# Fitting a nanobody to an Aeromonas Hpt domain

A binder at this site had to cover a greasy patch while finding partners for the charged side chains and backbone groups around it. The target was an Hpt domain-containing protein from Aeromonas, and the binder was a nanobody. All structures and binding effects described here were computed rather than measured.

Target sequence: GISWLTLFGDEEVARSMAREYLEANRQDGEDMMLALARQDTQALVETAHRIKGAARMVGQQALATEAAQLEAAARLKQLDRLDELGQTVQALMDAIRGEMELWLDE

Starting nanobody: QVQLQESGGGLVQAGSSLRLACAATGSGYEIFVMGWYRQAPGKQRGMVAIIFGEDRIYYADSVKGRFTISRDNAKNTVYLQMNSLKPEDTATYYCHAIAYNDDDEGFKTLPYWGQGTQVTVSS

Predicted structure:
Amino acid sequence: GISWLTLFGDEEVARSMAREYLEANRQDGEDMMLALARQDTQALVETAHRIKGAARMVGQQALATEAAQLEAAARLKQLDRLDELGQTVQALMDAIRGEMELWLDE
Amino acid sequence: QVQLQESGGGLVQAGSSLRLACAATGSGYEIFVMGWYRQAPGKQRGMVAIIFGEDRIYYADSVKGRFTISRDNAKNTVYLQMNSLKPEDTATYYCHAIAYNDDDEGFKTLPYWGQGTQVTVSS
Repeated sequence: GISWLTLFGDEEVARSMAREYLEANRQDGEDMMLALARQDTQALVETAHRIKGAARMVGQQALATEAAQLEAAARLKQLDRLDELGQTVQALMDAIRGEMELWLDE
Repeated sequence: QVQLQESGGGLVQAGSSLRLACAATGSGYEIFVMGWYRQAPGKQRGMVAIIFGEDRIYYADSVKGRFTISRDNAKNTVYLQMNSLKPEDTATYYCHAIAYNDDDEGFKTLPYWGQGTQVTVSS
């Protein structure tokens, strides 16, 4: 994907936005896993929607796609798909967070 | 697909005010972020003010309290009200946007920059 420096045009801004994204990413991941554990499909719709929106803003296409699939499955109450989709979304979120943490430590 | 057009720059005396505007045009996109950056001769381009969505706003310390960014979402236009201008505010001011475009080949999130408008503040 496109670099955060290129997106924001200023290194201090890009790093500040990355730190905000990391915190939102962590909170949304926790919210998603709680909603999955409770089989709370409405909470899952809302959380997947936020994950999708944040991913689009920062150009994370794979995460946006998987979050959209999770959101749709939750709306349709396709309970047999939610755990696998949730695990895929979480894995992508973890990978992005790890990459960003490394970049921020440089 | 997104085109940014700045207006409102000029030559003014210290202590004066100016209002910059930037209109975003084009179709098939959603704008997440709009902002203003500036570049003075011999310096790197730096952030002045950024607005995310409707109400998350950030300012450079050097302009906080004097400059106000606002956005008219119906017109896809961002404004920068610059009060109490100082000679050190002299710079080319650039409009910036981050926008999302979703088409048959997927989506793209890209930054866009205007051509710049000159603000010159005489002592």

Residues are numbered sequentially along each chain, not by an antibody scheme. The target's Leu7, Phe8, Val13, Met17 and Met57 formed the patch, flanked by Glu20 and Arg56. The nanobody met them with all three CDRs and part of its framework. Each mutant was made from, and compared with, the best design so far, called the reference.

## 1. Ile98 to Phe

After Ile98 to Phe, the binder showed a large loss in predicted affinity. This CDR3 isoleucine had packed against target Leu7 and Phe8, and the mutant could not be placed confidently. A rigid ring was probably too bulky for that space.

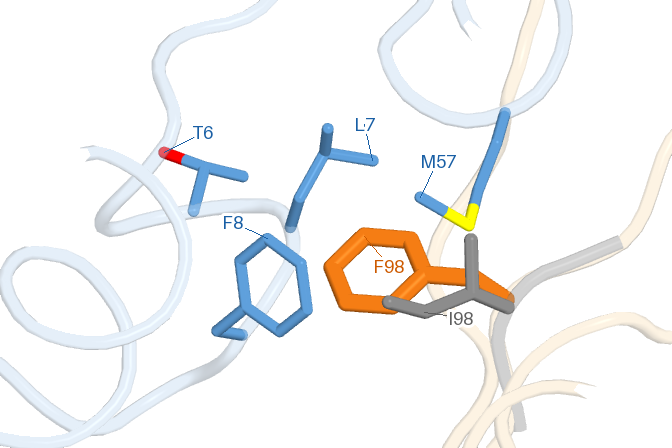
Ile98 to Phe, overlaid on the reference pose, with the old side chain gray, the new one orange, and target Thr6, Leu7, Phe8 and Met57 blue. In every panel, a dashed line is a polar contact in that particular model; the description keeps to bonds found in a majority of the models.

## 2. Tyr100 to Arg

Tyr100 to Arg gave a worse binder in the prediction. The CDR3 tyrosine had packed on target Arg56 and hydrogen-bonded to it. Arginine kept the packing and bonded to that residue's backbone, but brought two positive charges together. Repulsion plausibly outweighed a new salt bridge from binder Glu30 to the same target arginine.

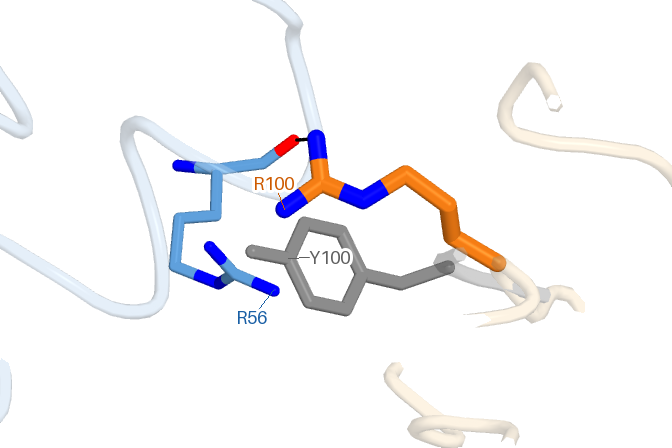
Tyr100 to Arg beside target Arg56.

## 3. Phe32 to Ser and Phe107 to Ala

All told, the mutant with Phe32 to Ser and Phe107 to Ala was predicted to bind about as well as the reference. In CDR1, Ser32 still touched target Met57 but no longer Arg56. In CDR3, Ala107 kept the backbone hydrogen bond to target Gln61 while giving up packing on Arg56, Gln61 and Ala64. Neither ring seemed essential, although the edits could have offset each other.

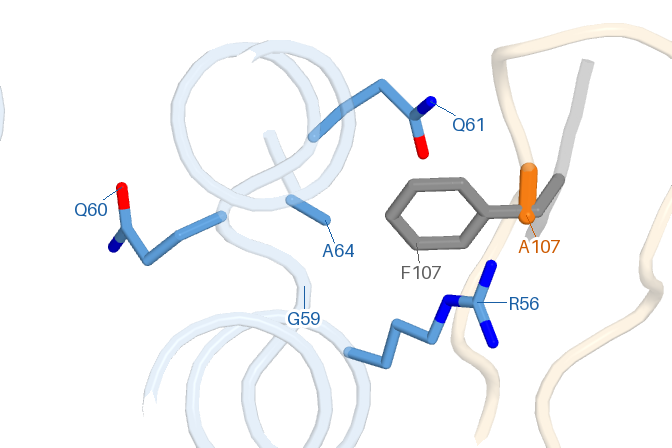
Phe107 to Ala near target Arg56, Gln61 and Ala64.

## 4. Tyr58 to Asn and Phe107 to Ser

With Tyr58 to Asn and Phe107 to Ser, the modelled complex seemed more loosely bound. Tyr58, in CDR2, had packed on target Met17 and hydrogen-bonded to Glu20, whereas the shorter asparagine only grazed Ser16. Ser107 lost its packing and backbone bond, merely brushing target Gln61. Either edit could have been responsible.

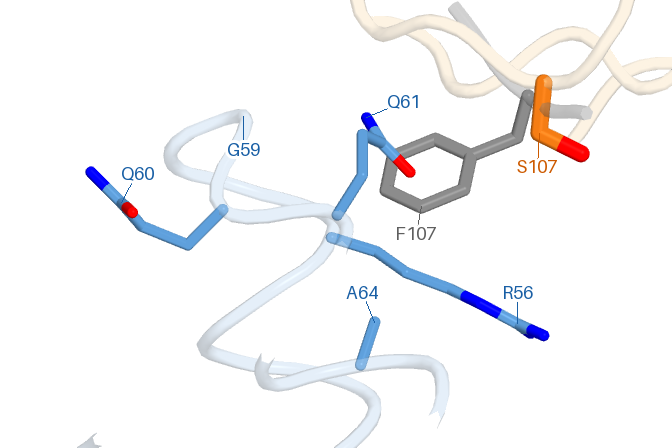
Phe107 to Ser near target Arg56, Gln61 and Ala64.

## 5. Tyr58 to Phe

The predicted affinity with Tyr58 to Phe trailed that of the reference. The ring still lay against target Met17 and Glu20, but without a hydroxyl it could not hydrogen-bond to the carboxylate. This suggested that Glu20 needed a polar partner, though binder Phe107 and Trp113 also lost contacts.

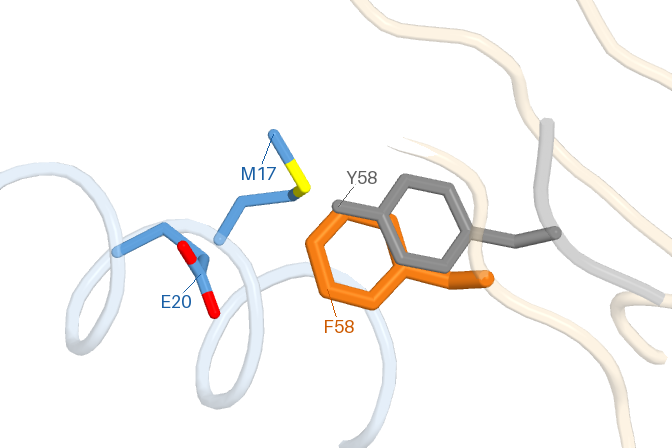
Tyr58 to Phe beside target Met17 and Glu20.

## 6. Thr109 to Val

After Thr109 to Val, computed affinity fell. This CDR3 threonine had hydrogen-bonded to the backbone of target Arg56 and packed on Gly59, and no reliable pose emerged without it. Valine has nearly the same shape, so the missing hydroxyl was the likely cause.

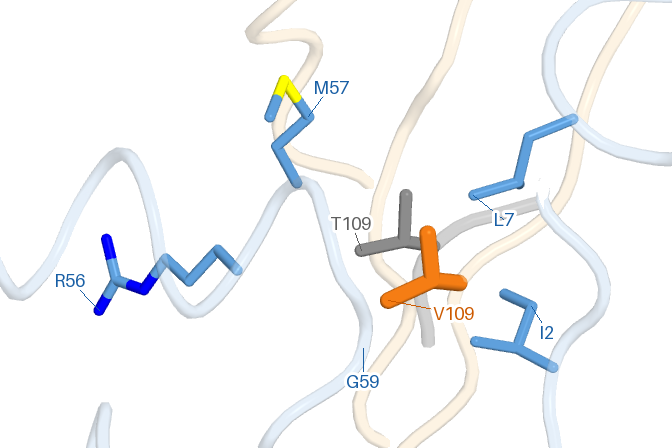
Thr109 to Val near target Arg56, Met57 and Gly59.

## 7. Asp102 to Tyr and Thr109 to Ser

Asp102 to Tyr with Thr109 to Ser made a far worse predicted binder, with no trustworthy pose. Asp102, in CDR3, had only skimmed target Arg56. Serine retained a hydroxyl at 109 but lacked threonine's methyl group, which may have helped position it. The loss could equally have come from exchanging an acid for a large ring near that arginine.

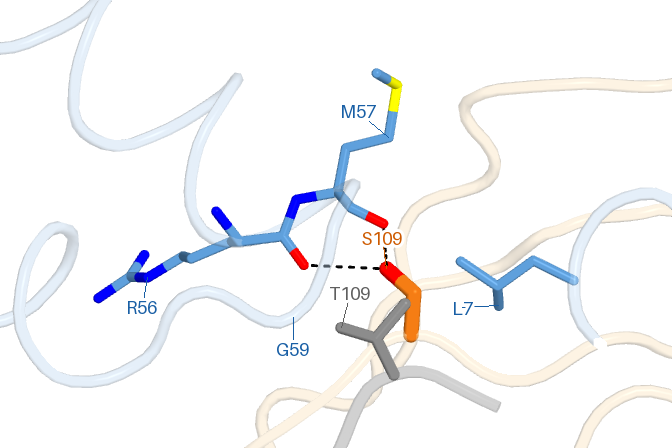
Thr109 to Ser near target Arg56, Met57 and Gly59.

## 8. Tyr58 to Trp

The Tyr58 to Trp mutant was expected to bind more weakly. The indole packed on target Met17 but made no hydrogen bond to Glu20, and binder Trp113 lost touch with target Gly9. A larger ring apparently could not replace the polar contact.

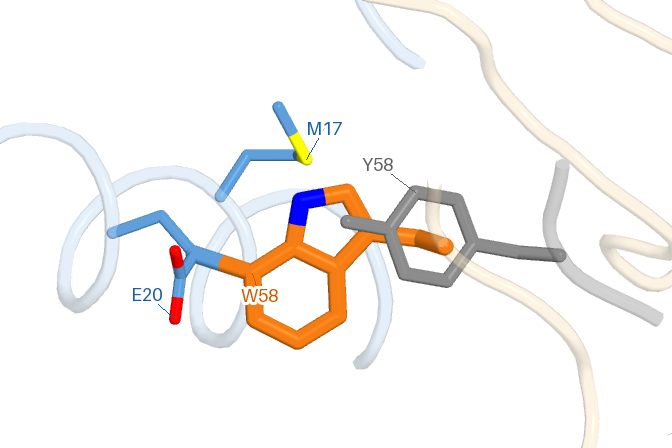
Tyr58 to Trp beside target Met17 and Glu20.

## 9. His96 to Phe

With His96 to Phe, the complex seemed far looser in the model, and its pose was uncertain. The histidine, at the base of CDR3, had hydrogen-bonded to the backbone of target Leu7. Phenylalanine has no ring nitrogen and probably left that backbone group without a partner.

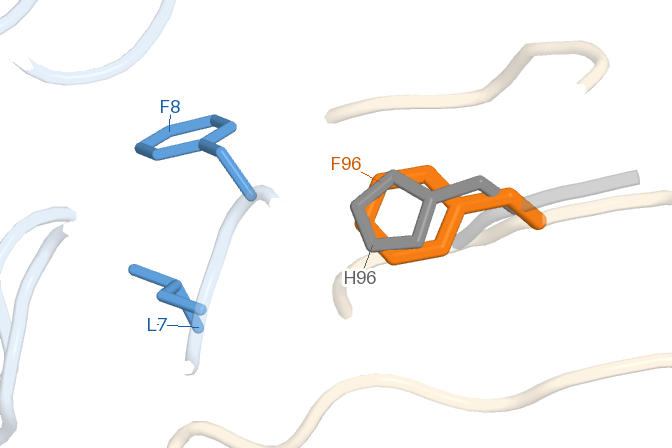
His96 to Phe beside target Leu7 and Phe8.

## 10. Thr109 to Trp

The affinity computed for Thr109 to Trp fell far short of the reference, and no convincing pose was found. Threonine had sat close against the target backbone at Arg56 and Gly59. Tryptophan removed its hydroxyl and probably crowded that surface too.

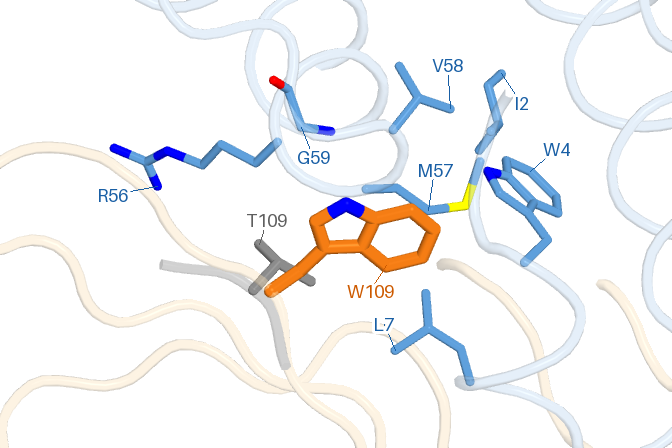
Thr109 to Trp amid target Leu7, Arg56, Met57 and Gly59.

## 11. Thr109 to Ala

After Thr109 to Ala, predicted affinity dropped steeply, again without a dependable pose. Alanine was too small to clash, so crowding could not explain every loss here. It lacked both the hydroxyl that had bonded to target Arg56 and the branched shape that had met Gly59.

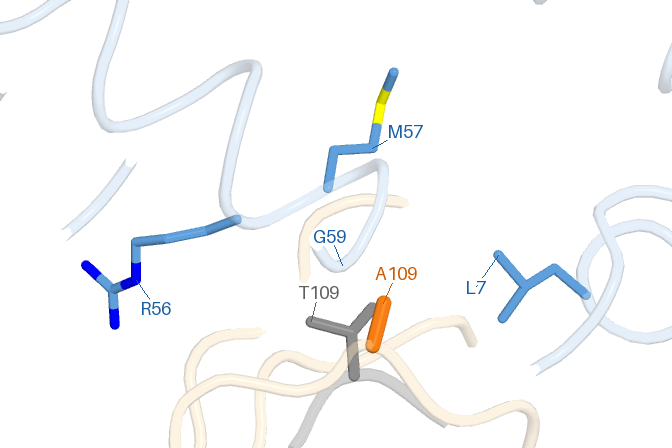
Thr109 to Ala near target Arg56, Met57 and Gly59.

## 12. Thr109 to Tyr

Thr109 to Tyr produced a much poorer binder in the calculation, which could not settle on a pose. Tyrosine offered a hydroxyl, but at the far end of a ring, presumably misplaced for the backbone of target Arg56. The position seemed to need threonine's size and chemistry together.

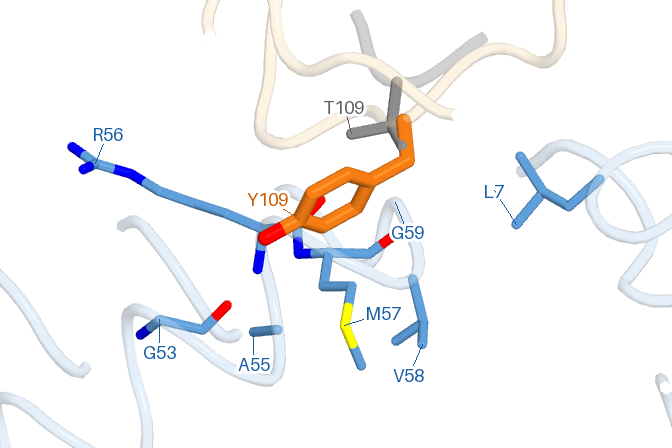
Thr109 to Tyr, overlaid on the reference pose, near target Arg56, Met57 and Gly59.

## 13. Tyr58 to Lys

The Tyr58 to Lys mutant was predicted to bind more strongly. Lysine kept the packing on target Met17, replaced the hydrogen bond to Glu20 with a salt bridge, and added a hydrogen bond to Ser16. Its long hydrocarbon stem and charged tip seemed to suit a methionine next to an acid, whereas Asn, Phe and Trp had all left Glu20 unbonded.

Elsewhere, framework Tyr37 gained packing on target Phe8 and Gly9, while binder Tyr100 lost its hydrogen bond to target Arg56 and binder Phe107 its packing on target Gln61. This mutant became the reference.

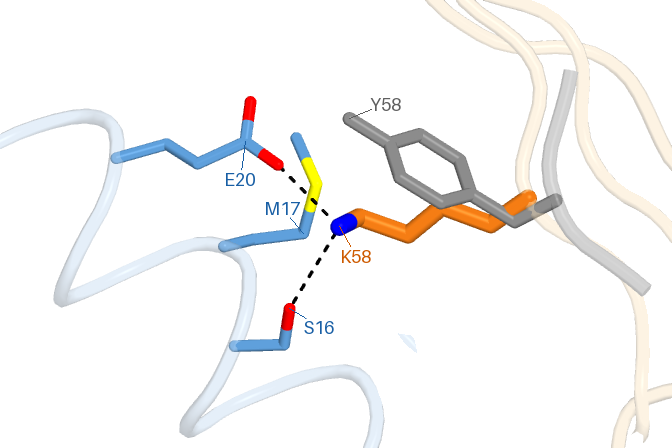
Tyr58 to Lys beside target Ser16, Met17 and Glu20.

## 14. Val33 to Ser

With Val33 to Ser, the modelled complex seemed less tightly bound. The CDR1 valine had packed on target Met57, whereas serine made no lasting contact, and binder Lys58 also came off target Met17. A small polar side chain probably covered the hydrophobic patch too poorly.

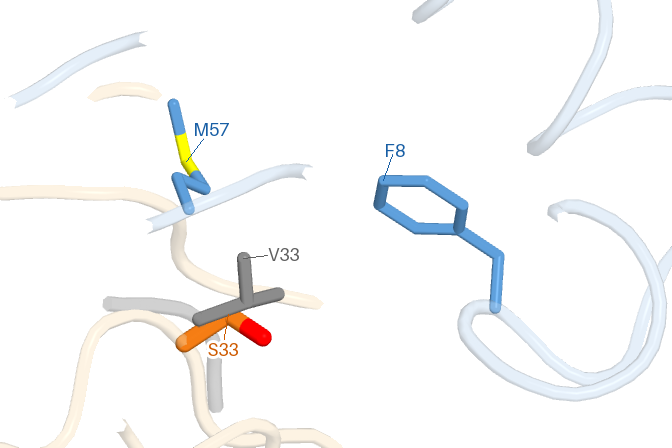
Val33 to Ser near target Phe8 and Met57.

## 15. Tyr100 to Trp

The predicted affinity with Tyr100 to Trp roughly equalled that of the reference. Tryptophan preserved the packing on target Arg56 and also reached Gln61, to no evident benefit. Either aromatic ring seemed a suitable neighbour for the arginine, and Tyr100 was retained.

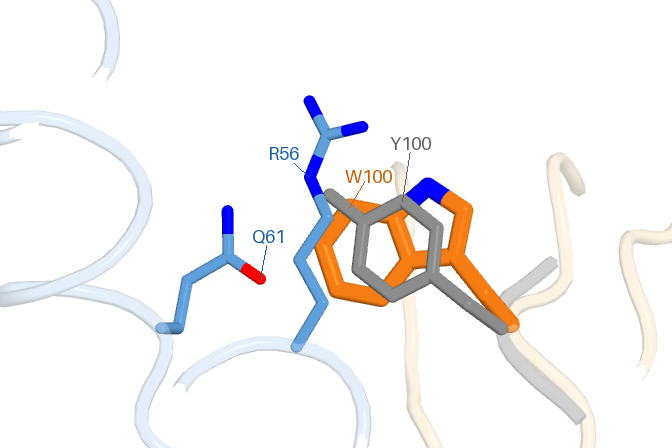
Tyr100 to Trp beside target Arg56 and Gln61.

## 16. Phe107 to Tyr and Pro111 to Gln

After Phe107 to Tyr and Pro111 to Gln, the binder lost much of its computed affinity and had no credible pose. Phe107 had bonded to target Gln61 through its backbone, while Pro111, in CDR3, had packed on target Ile2, Thr6 and Leu7. Replacing a rigid, nonpolar proline with flexible glutamine was a plausible cause, but it was not tested alone.

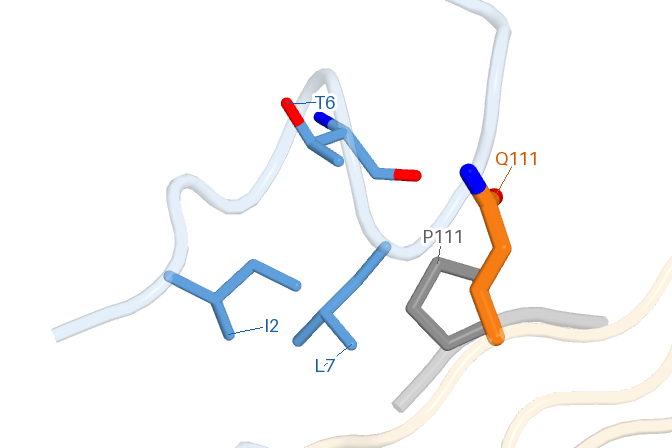
Pro111 to Gln, overlaid on the reference pose, near target Ile2, Thr6 and Leu7.

## 17. Phe32 to Tyr and Arg56 to His

Phe32 to Tyr with binder Arg56 to His gave a better predicted binder. Tyr32 kept the packing on target Arg56 and Met57 and extended it to Gly53. His56, in CDR2, gave up the arginine's salt bridge to target Glu20 and made no steady contact, perhaps tolerable because binder Lys58 already paired with that acid.

CDR3 contacts shifted too: Phe107 traded its backbone bond to target Gln61 for packing on Gly1, binder Lys108 packed on target Gln61, and binder His96 lost its packing on target Phe8. Neither edit could be credited alone, and both entered the reference.

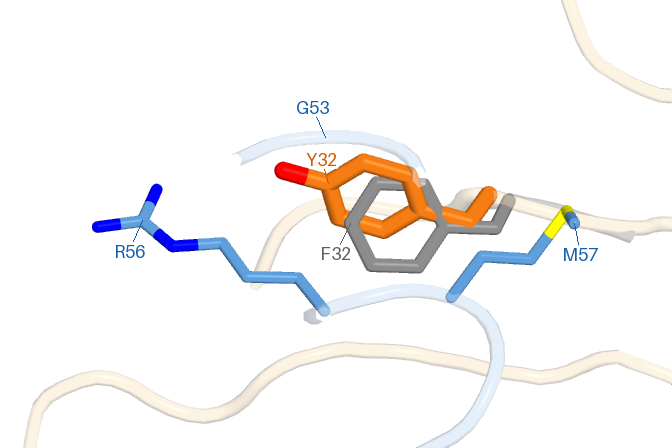
Phe32 to Tyr beside target Gly53, Arg56 and Met57.

## 18. Ile98 to Val and Phe107 to Gln

All told, the mutant with Ile98 to Val and Phe107 to Gln bound more weakly in the prediction. Valine still packed on target Leu7 and Phe8, while Gln107 left target Gly1 and only brushed Gln61 and Thr65. Binder Lys58 and Lys108 lost their packing on target Met17 and Gln61, respectively, although other contacts formed. These mixed changes did not single out either edit.

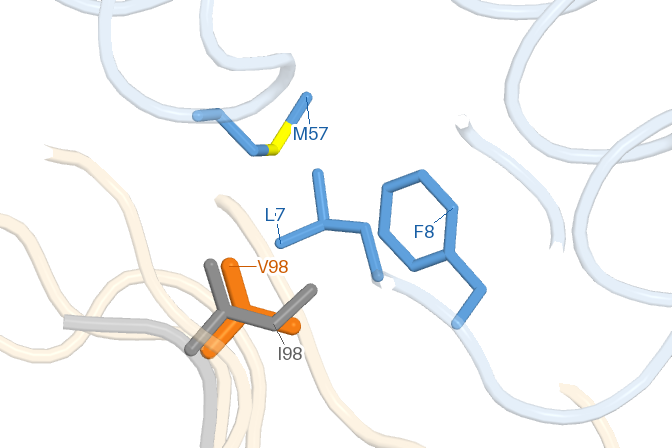
Ile98 to Val near target Leu7, Phe8 and Met57.

## The resulting design

The best design was mutant 17, carrying Phe32 to Tyr, Arg56 to His and Tyr58 to Lys. It was predicted to bind far better than the starting nanobody, with moderate confidence in the modelled interface.

Final nanobody: QVQLQESGGGLVQAGSSLRLACAATGSGYEIYVMGWYRQAPGKQRGMVAIIFGEDHIKYADSVKGRFTISRDNAKNTVYLQMNSLKPEDTATYYCHAIAYNDDDEGFKTLPYWGQGTQVTVSS

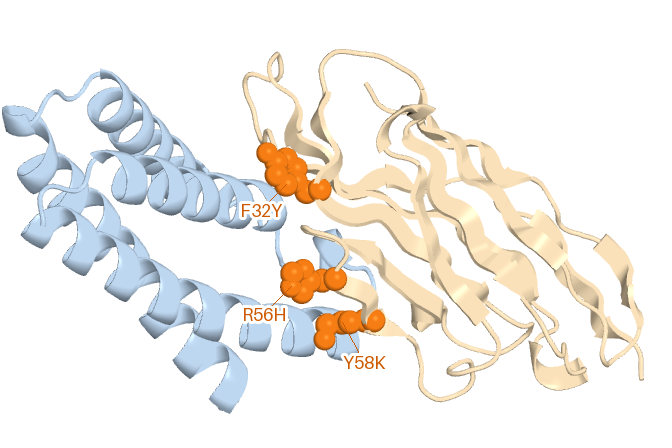
The whole complex, with the target pale blue, the binder pale orange, and side chains that differ from the start as orange spheres.

## What this target wanted

The predictions favored closely fitted hydrogen bonds to the target backbone: binder Thr109 to Arg56 and binder His96 to Leu7. Framework Tyr37 held another, to target Phe8, but was never varied. Over the hydrophobic patch they favored compact nonpolar side chains at binder Val33, Ile98 and, less certainly, Pro111. Binder position 58 did best with lysine, which could lie along target Met17 and pair with Glu20. Aromatic rings at binder 32 and 100 suited target Arg56, although the ring at 32 did not appear essential.

The predictions argued against a positive charge at binder 100, a bulky ring at 98, a small polar residue at 33, and any side chain at 58 that left target Glu20 unbonded. They also strongly disfavored phenylalanine at 96, and no tested replacement matched Thr109.